# Changing a minibinder against a DUF3859 protein from Syntrophus gentianae

The binder covers an exposed strand edge of the target, a DUF3859 domain-containing protein from Syntrophus gentianae, along with a neighboring patch of mostly nonpolar side chains. Strand 3 of the 86-residue binder pairs with that edge, and helix 2 lies across the patch. Nothing here is measured, since all structures and outcomes are computational predictions.

Target sequence: MPGCIRVEAPITIVEGGTFDQIFQWKSGSPAEVVDLTGYSAKMQVRSAVKNAIVLIDVPNATASWEADGDTGVYIFDDSESPATGNWKWRVYVNETDTKGICASHADISGVYDLFLYNADGEAVLQQYGAAYLMAACTRSA

Starting binder: GEARIEIHIRPNGVYIYLTRRNGDDDDDEEEIEITVPASERQAERFERFMERFEDMLDDDDVDEETIREILTAAMTYLQLIKAEDD

Predicted starting complex, target first:
């Protein structure tokens, strides 16, 4: 993927639990917070890149990033001063969407990636890596 | 190496900083900050867990594979202790 910055970082998701992490991207010399105005994002988790089945699908979210809400990638600016800008994104996966991801009742050594798209729809950053999916001992329906 | 990790533990969460240099331009850096919200008690437990990696994290010569292994262990532990509190 030409021109896309790639950052490797593993994640762990516990079946039946929530996943809630906040990310910030700084770039340049010196590194400064990247302005994410007009950006969108999505994330998918699979058992392997070539597997057609998406175990967790995390779409772009437009609701408030602070509300208890749906699974989504929430892009937001939490600066105390609008002129400063402190852009971040929150990846939130609620327990409804983590239930049953380990259908064989065994942990899954999977993969994920998250793309940031600028206002023109171009992918500019790919966060990717191993996704460790921890099977729950406690049963869920 | 080109990849570096810093982990800062605070009362409200765990902050992980991943820095790498652009392969084509040594002056440009990319940094990703990861914040995992955590209670003060969870942060204290995480701090004790991370003590086992302290020497490796202080070593400027640590390779990228070791960084990934430490980060994997840290993220897994953190998610497991958060799940215990559910």
């Amino acid at each position: 993927m030409p021109g896309c910055i790639r950052v490797e970082a593993p994640i762990t998701i516990v079946e039946g639990g929530t996943f809630d992490q906040i990310f910030q991207w700084k770039s340049g010399s010196p590194a400064e917070v990247v302005d994410l105005t007009g950006y969108s994002a999505k994330m998918q988790v699979r058992s392997a890149v070539k597997n057609a089945i998406v175990l967790i699908d995390v779409p772009n979210a437009t609701a408030s990033w602070e509300a208890d809400g749906d699974t989504g990638v929430y892009i937001f600016d939490d600066s105390e001063s609008p002129a400063t800008g402190n852009w971040k994104w929150r990846v939130y996966v609620n327990e409804t969407d983590t239930k049953g991801i380990c259908a064989s009742h065994a942990d899954i050594s999977g993969v994920y990636d998250l793309f940031l798209y600028n206002a023109d729809g171009e992918a500019v950053l790919q966060q990717y890596g191993a996704a460790y999916l921890m099977a729950a001992c406690t049963r869920s329906a | 190496g080109e990849a570096r990790i810093e982990i800062h533990i605070r009362p409200n969460g765990v902050y992980i900083y991943l820095t790498r240099r652009n392969g084509d331009d040594d002056d440009d850096e990319e940094e990703i900050e990861i914040t995992v919200p955590a209670s003060e008690r969870q942060a204290e437990r995480f701090e004790r867990f991370m003590e086992r990696f302290e020497d490796m994290l202080d070593d400027d010569d640590v390779d990228e594979e070791t960084i990934r292994e430490i980060l994997t262990a840290a993220m897994t532990y953190l998610q497991l202790i958060k799940a215990e509190d559910d």

In the starting model, the binder's strand makes backbone hydrogen bonds with target Ile22, Gln24, Lys26 and Gly28, while its helix runs past target Glu8, Pro10, Thr12 and Val14. Each variant is built on the best design so far and compared with it.

## Variant 1: R20Y+I34L

R20Y+I34L scores far below the starting design. On binder strand 2, Arg20 hydrogen-bonds to the backbone of target Arg6, whereas tyrosine bonds to the backbone of target Glu8 and leans on Val7. On strand 3, Leu34 meets target Gln21 and Phe23 just as isoleucine does. These contacts do not explain so large a drop, though leucine's lower preference for strands could contribute.

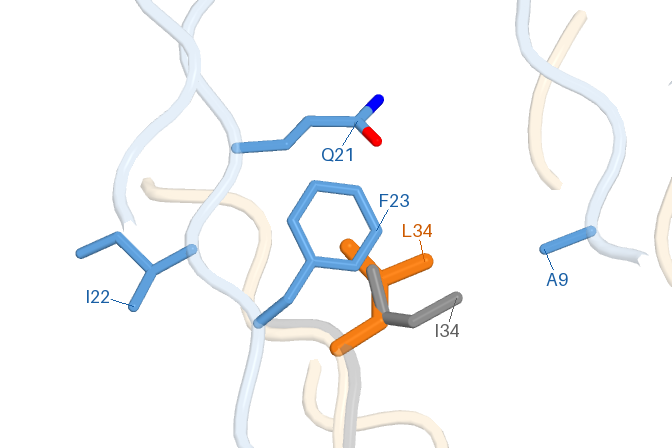
I34L beside target Gln21, Ile22 and Phe23, with the old side chain in gray, the new one in orange and target residues in blue. In every panel, a dashed line is a polar contact in that particular model; the text follows the consensus of the predictions, so the two can differ.

## Variant 2: E33A+V36Q+D86Q

This combination is also far inferior by the score. The starting binder pairs Glu33 with the backbone of target Gln24, rests Val36 against target Gln21, and grazes target Gly17 with its terminal Asp86. The variant cannot be placed reliably on the target, so there are no new contacts to interpret. Two changes in the pairing strand may have unsettled it.

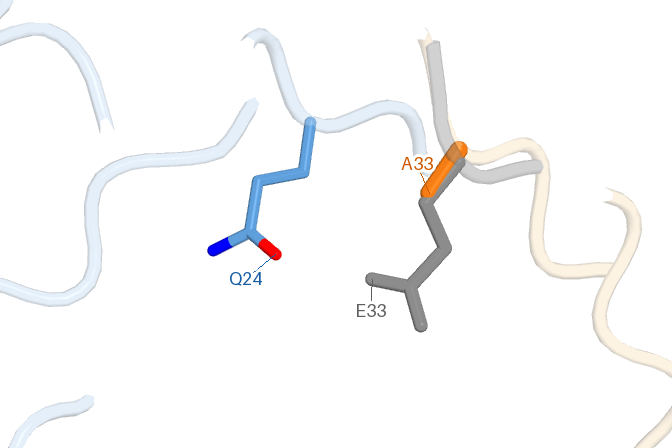
E33A next to target Gln24.

## Variant 3: I32T+M75E

I32T+M75E is predicted to destabilize the complex. Binder Ile32 touches target Val7 and Trp25, but the smaller, polar threonine reaches only Val7. On helix 2, Met75 makes little contact, while glutamate lies against target Ile11 and Thr12 and hydrogen-bonds to Thr12 and Gln21. Those bonds may not repay the lost nonpolar contact or the cost of partly burying a charge.

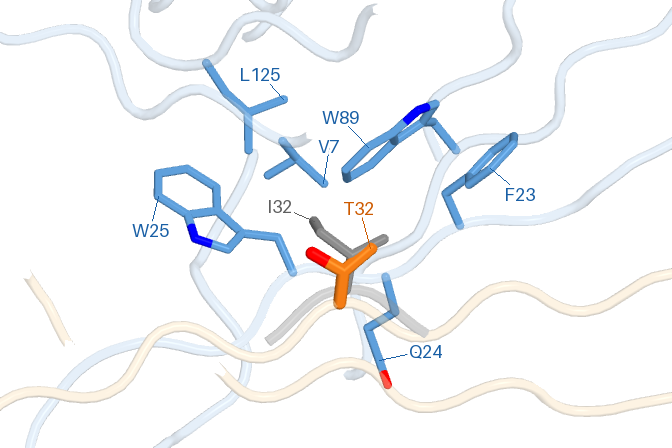
I32T among target Val7, Phe23, Trp25 and Trp89.

## Variant 4: M75F+D86Q

With M75F+D86Q, the binder scores above the starting design. Where Met75 only brushes target Thr12 and Gln21, phenylalanine settles against target Pro10, and aromatic rings often stack well on proline. At the binder's tip, Gln86 trades aspartate's faint contact for hydrogen bonds to target Thr18, including its backbone.

Either change could be responsible, and both are carried forward in the new best design so far. In this model, binder Arg20 bonds to the backbone of target Glu8.

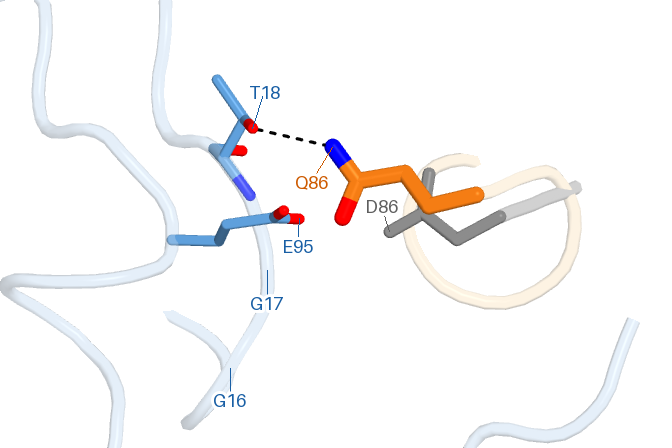
D86Q near target Gly16, Gly17 and Thr18.

## Variant 5: T35I+Q79E

T35I+Q79E scores about level with the best design so far and is not kept. Binder Ile35 preserves threonine's backbone pairing with target Ile22 and adds a nonpolar contact with that residue. On the helix, Glu79 sits against target Thr12 as glutamine does. Both changes seem tolerated, with no net benefit.

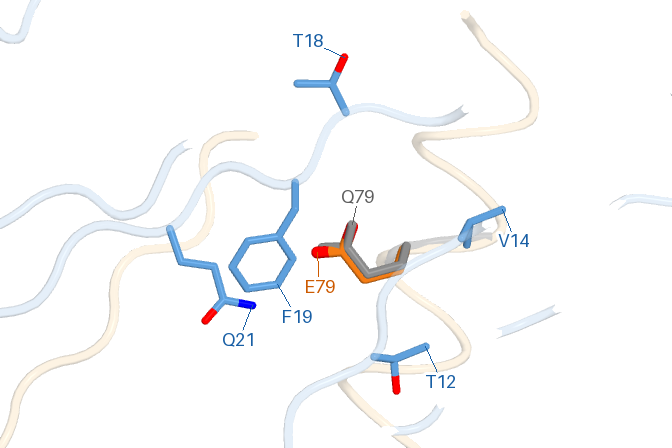
Q79E near target Thr12, Phe19 and Gln21.

## Variant 6: E29N+E30D+F75M

By the score, E29N+E30D+F75M is inferior to the best design so far. Binder Glu29 has only a loose hold on the target in that design, and asparagine restores its backbone bond to target Gly28. Asp30 retains glutamate's contact with target Ile5 and its hydrogen bonds to Trp25 and Ser27.

Methionine at binder position 75, however, only skims target Pro10. Losing the ring is a plausible cause, although binder Arg20 also releases the backbone of target Glu8.

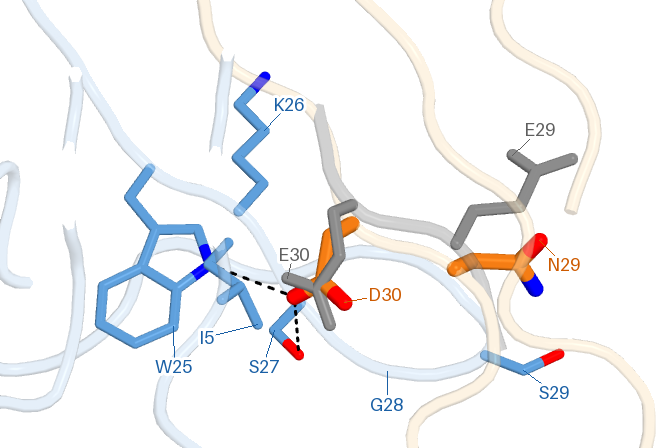
E29N and E30D alongside target Ile5, Trp25, Ser27 and Gly28.

## Variant 7: E30L+E31Q

E30L+E31Q leaves the score essentially unchanged. Binder Leu30 gives up glutamate's hydrogen bonds to target Trp25 and Ser27 and makes nonpolar contact with Ile5 and Trp25, apparently a fair exchange. Binder Gln31 keeps both backbone pairing and side-chain contact with target Lys26, suggesting that a negative charge is unnecessary there.

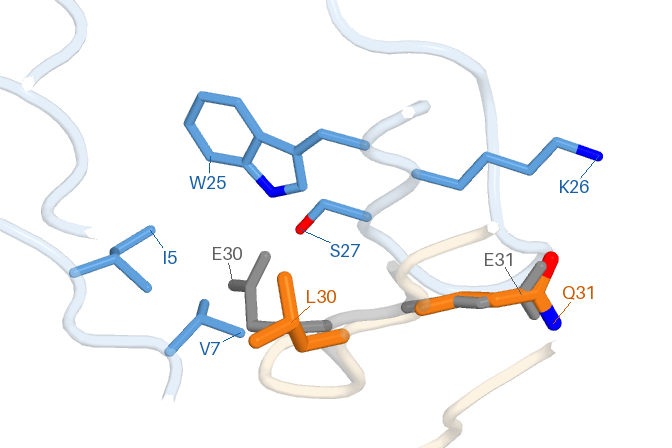
E30L and E31Q near target Ile5, Trp25, Lys26 and Ser27.

## Variant 8: E30I+Q79L

A large destabilization is predicted for E30I+Q79L. Binder Ile30 still touches target Ile5, but it loses the hydrogen bonds to Trp25 and Ser27 without gaining leucine's contact with Trp25. Binder Leu79 keeps target Thr12 and adds Phe19.

Elsewhere, the binder's loop gains bonds to target Gly28 and Ser29, while binder Arg20 and Pro37 lose target Glu8 and Asp20, respectively. This suggests a shifted fit, which either change could cause.

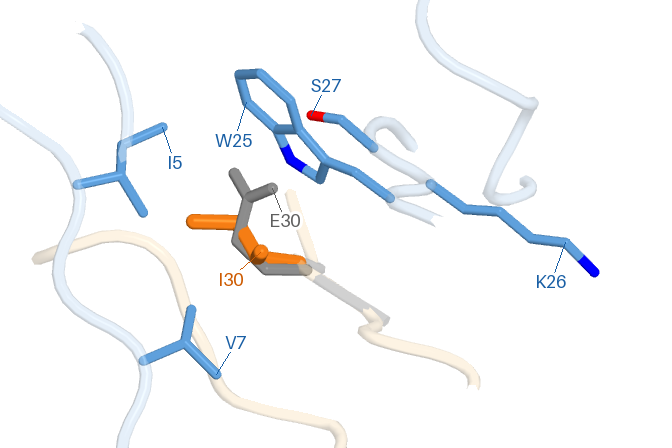
E30I facing target Ile5, Trp25 and Ser27.

## Variant 9: E30D+T35I

The score shows no real difference for E30D+T35I. Binder Asp30 maintains the hydrogen bonds to target Trp25 and Ser27 and lies against Trp25 in place of Ile5. Binder Ile35 again adds side-chain contact to its pairing with target Ile22. Since aspartate is tolerated here, it is a less likely cause of the drop in variant 6.

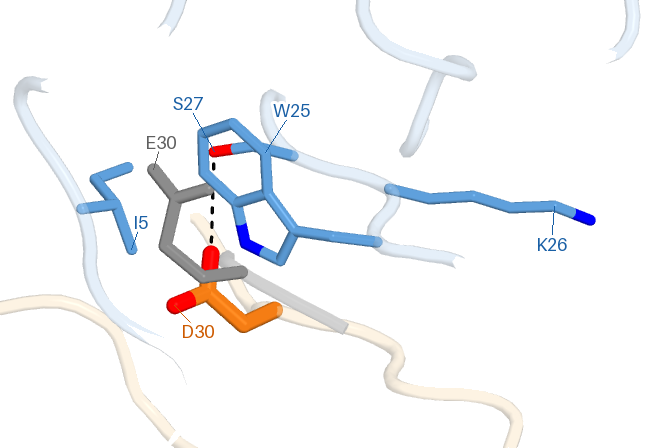
E30D beside target Ile5, Trp25 and Ser27.

## Variant 10: E30L+E31H

E30L+E31H is roughly equal by the score to the best design so far. Binder Leu30 again replaces hydrogen bonding with nonpolar contact at target Trp25. Binder His31 holds target Lys26 as glutamate does and also reaches Ala31. The backbone pairing probably matters more than this extra reach, and the variant 4 design stays in place.

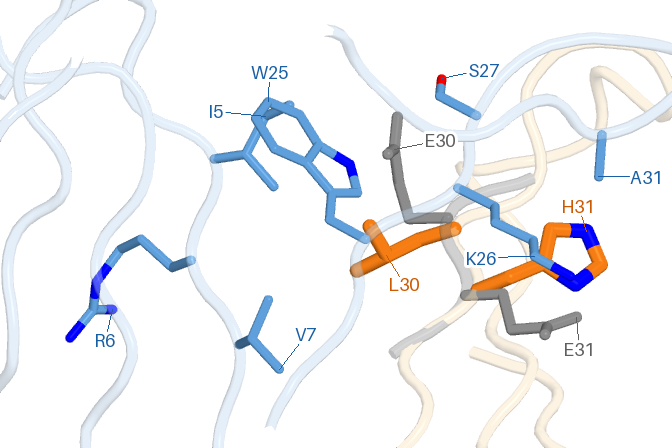
E30L and E31H with target Ile5, Trp25, Lys26 and Ala31.

## Variant 11: E31Y+V36L+Q79E

E31Y+V36L+Q79E falls far below the best design so far in score. Binder Tyr31 keeps target Lys26 and adds Ala31, Leu36 stays against target Gln21, and Glu79 stays against target Thr12. The main contact lost is the bond from binder Arg20 to target Glu8, so the size of the drop is poorly explained. V36L is a suspect, because Val36 is also replaced in variant 2 and its branched shape suits a strand.

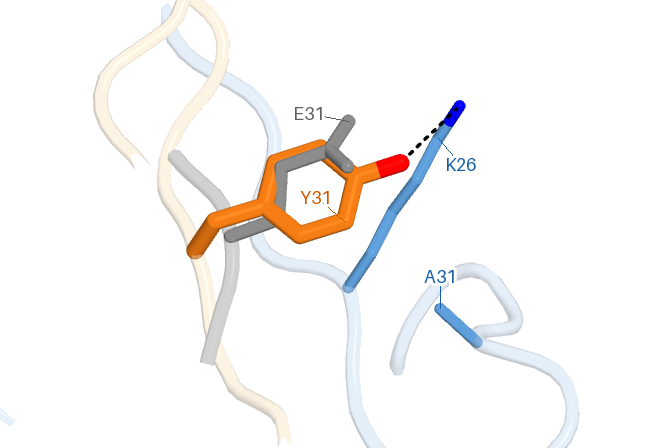
E31Y next to target Lys26 and Ala31.

## Variant 12: E31R+F75S

The prediction for E31R+F75S is a less stable complex. Despite its reversed charge, binder Arg31 retains the contacts with target Lys26, and binder Glu33 gains a salt bridge to that lysine. Serine at binder position 75 is too small to cover target Pro10 as phenylalanine does. As in variant 6, losing the ring is the likelier cause, though it is not isolated.

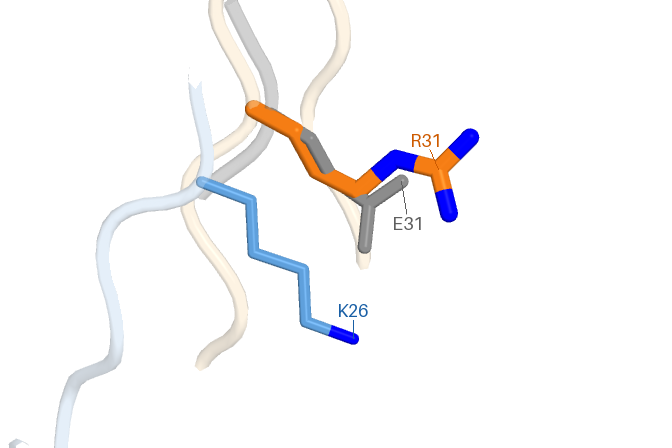
E31R beside target Lys26.

## Variant 13: R20I+R68H

R20I+R68H scores below the best design so far. Both binder arginines engage target Glu8, Arg20 through a bond to its backbone and Arg68 through a salt bridge. Ile20 finds no lasting contact, and His68 lies against target Pro10, which binder Phe75 now loses. Leaving Glu8 without either partner and disturbing the ring contact could both be costly.

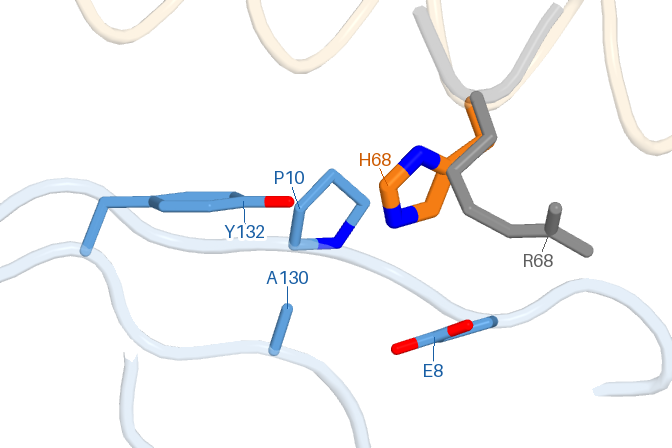
R68H near target Glu8, Pro10 and Tyr132.

## Variant 14: E29N+I34T+L71T

This variant is predicted to destabilize the complex greatly. Binder Asn29 again pairs with target Gly28. Thr34 keeps isoleucine's contact with target Phe23 and adds hydrogen bonds to Gln21 and the backbone of Ile22, while Thr71 touches target Pro10 as leucine does. Binder Arg20 loses its bond to target Glu8.

Swapping two large nonpolar side chains for threonine may weaken the interface or the binder's own core by more than the new bonds return.

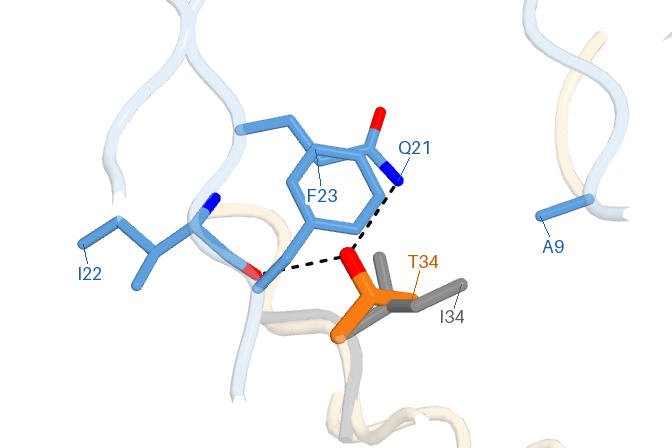
I34T beside target Gln21, Ile22 and Phe23.

## Variant 15: E29V+R68N

E29V+R68N is superior by the score. Binder Val29 turns glutamate's loose contact into backbone pairing with target Gly28. Asn29 makes that bond too, in variants that score lower, so valine's strand preference may matter more than the bond itself. Binder Asn68 replaces arginine's salt bridge to target Glu8 with a hydrogen bond, so that charge pair appears dispensable.

The two effects cannot be separated. Both changes join M75F+D86Q in the best design so far.

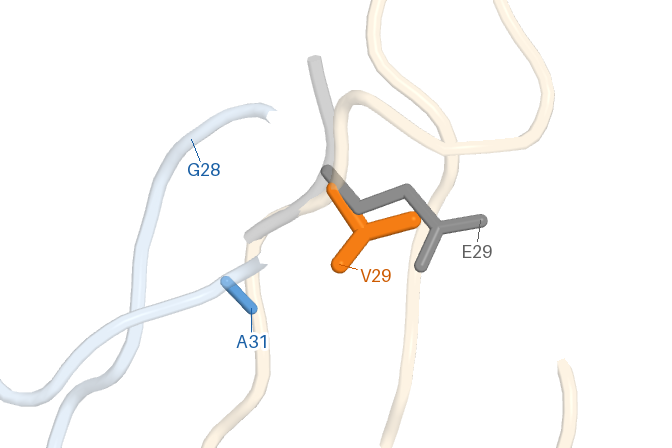
E29V near target Gly28 and Ala31.

## Variant 16: R20I+Q79E

Against this updated design, R20I+Q79E is inferior by the score. Binder Ile20 touches target Val7 but cannot reproduce arginine's hydrogen bond to the backbone of Glu8. Binder Glu79 keeps glutamine's contact with target Thr12. Because Q79E is tolerated in variant 5, the loss of arginine is the more probable cause.

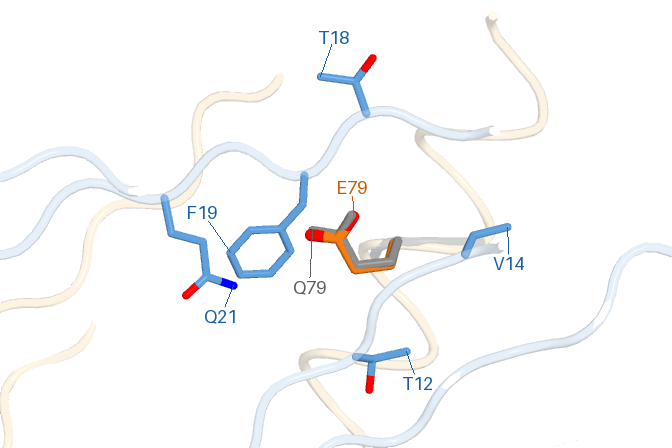
Q79E alongside target Thr12, Val14 and Gln21.

## Variant 17: I32L+N68L+Q79E

I32L+N68L+Q79E is predicted to stabilize the complex, and all three changes are kept. Binder Leu32 retains target Val7 and exchanges Trp25 for Phe23, Trp89 and Gln127, suggesting a better fit in this largely nonpolar pocket. Leu68 lies against target Glu8 in place of asparagine's hydrogen bond. Glu79 stays on target Thr12 and gains a hydrogen bond to Gln21, and binder Thr72 picks up target Pro10. The pocket contacts are an appealing explanation, but no change is tested alone.

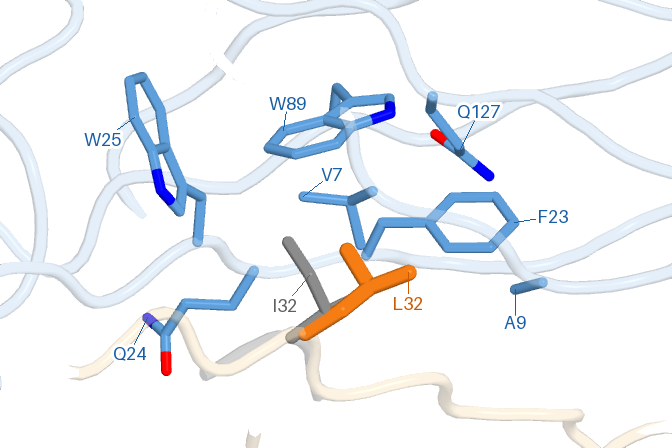
I32L among target Val7, Phe23, Trp89 and Gln127.

## What this target wants from a binder

The best design overall is variant 17, which carries E29V+I32L+R68L+M75F+Q79E+D86Q relative to the start. It scores far above the starting design, and its interface is predicted with confidence.

Final binder: GEARIEIHIRPNGVYIYLTRRNGDDDDDVEELEITVPASERQAERFERFMERFEDMLDDDDVDEETILEILTAAFTYLELIKAEDQ

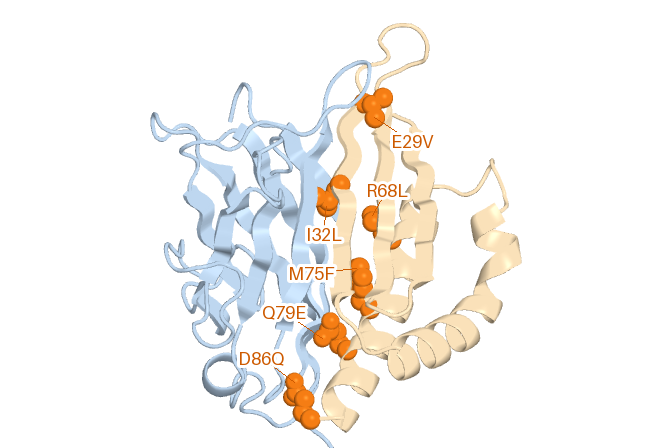
The whole final complex, with the target in pale blue, the binder in pale orange and the side chains that differ from the start as orange spheres.

The predictions favor a strand that pairs with the target from Ile22 to Gly28. On the binder, they favor valine at 29, leucine at 32 for the pocket around target Val7, Phe23 and Trp89, and the original Ile34 and Val36. Binder position 30 accepts glutamate, aspartate or leucine, all of which engage target Trp25. Positions 31 and 35 tolerate some variety, probably because they bond through the backbone.

On the binder's helix, the favored arrangement puts Leu71 and an aromatic ring at 75 against target Pro10, with Thr76 hydrogen-bonded to target Thr12. Position 68 needs no positive charge, and 79 accepts glutamine or glutamate. Beyond the helix, Gln86 reaches target Thr18, while Arg20 on strand 2 holds the backbone of target Glu8.

The predictions argue against replacing binder Arg20, Ile34 or Val36, removing the ring at 75, placing threonine at 32 or 71, and combining Ile30 with Leu79. Each of these preferences is an inference from changes made together.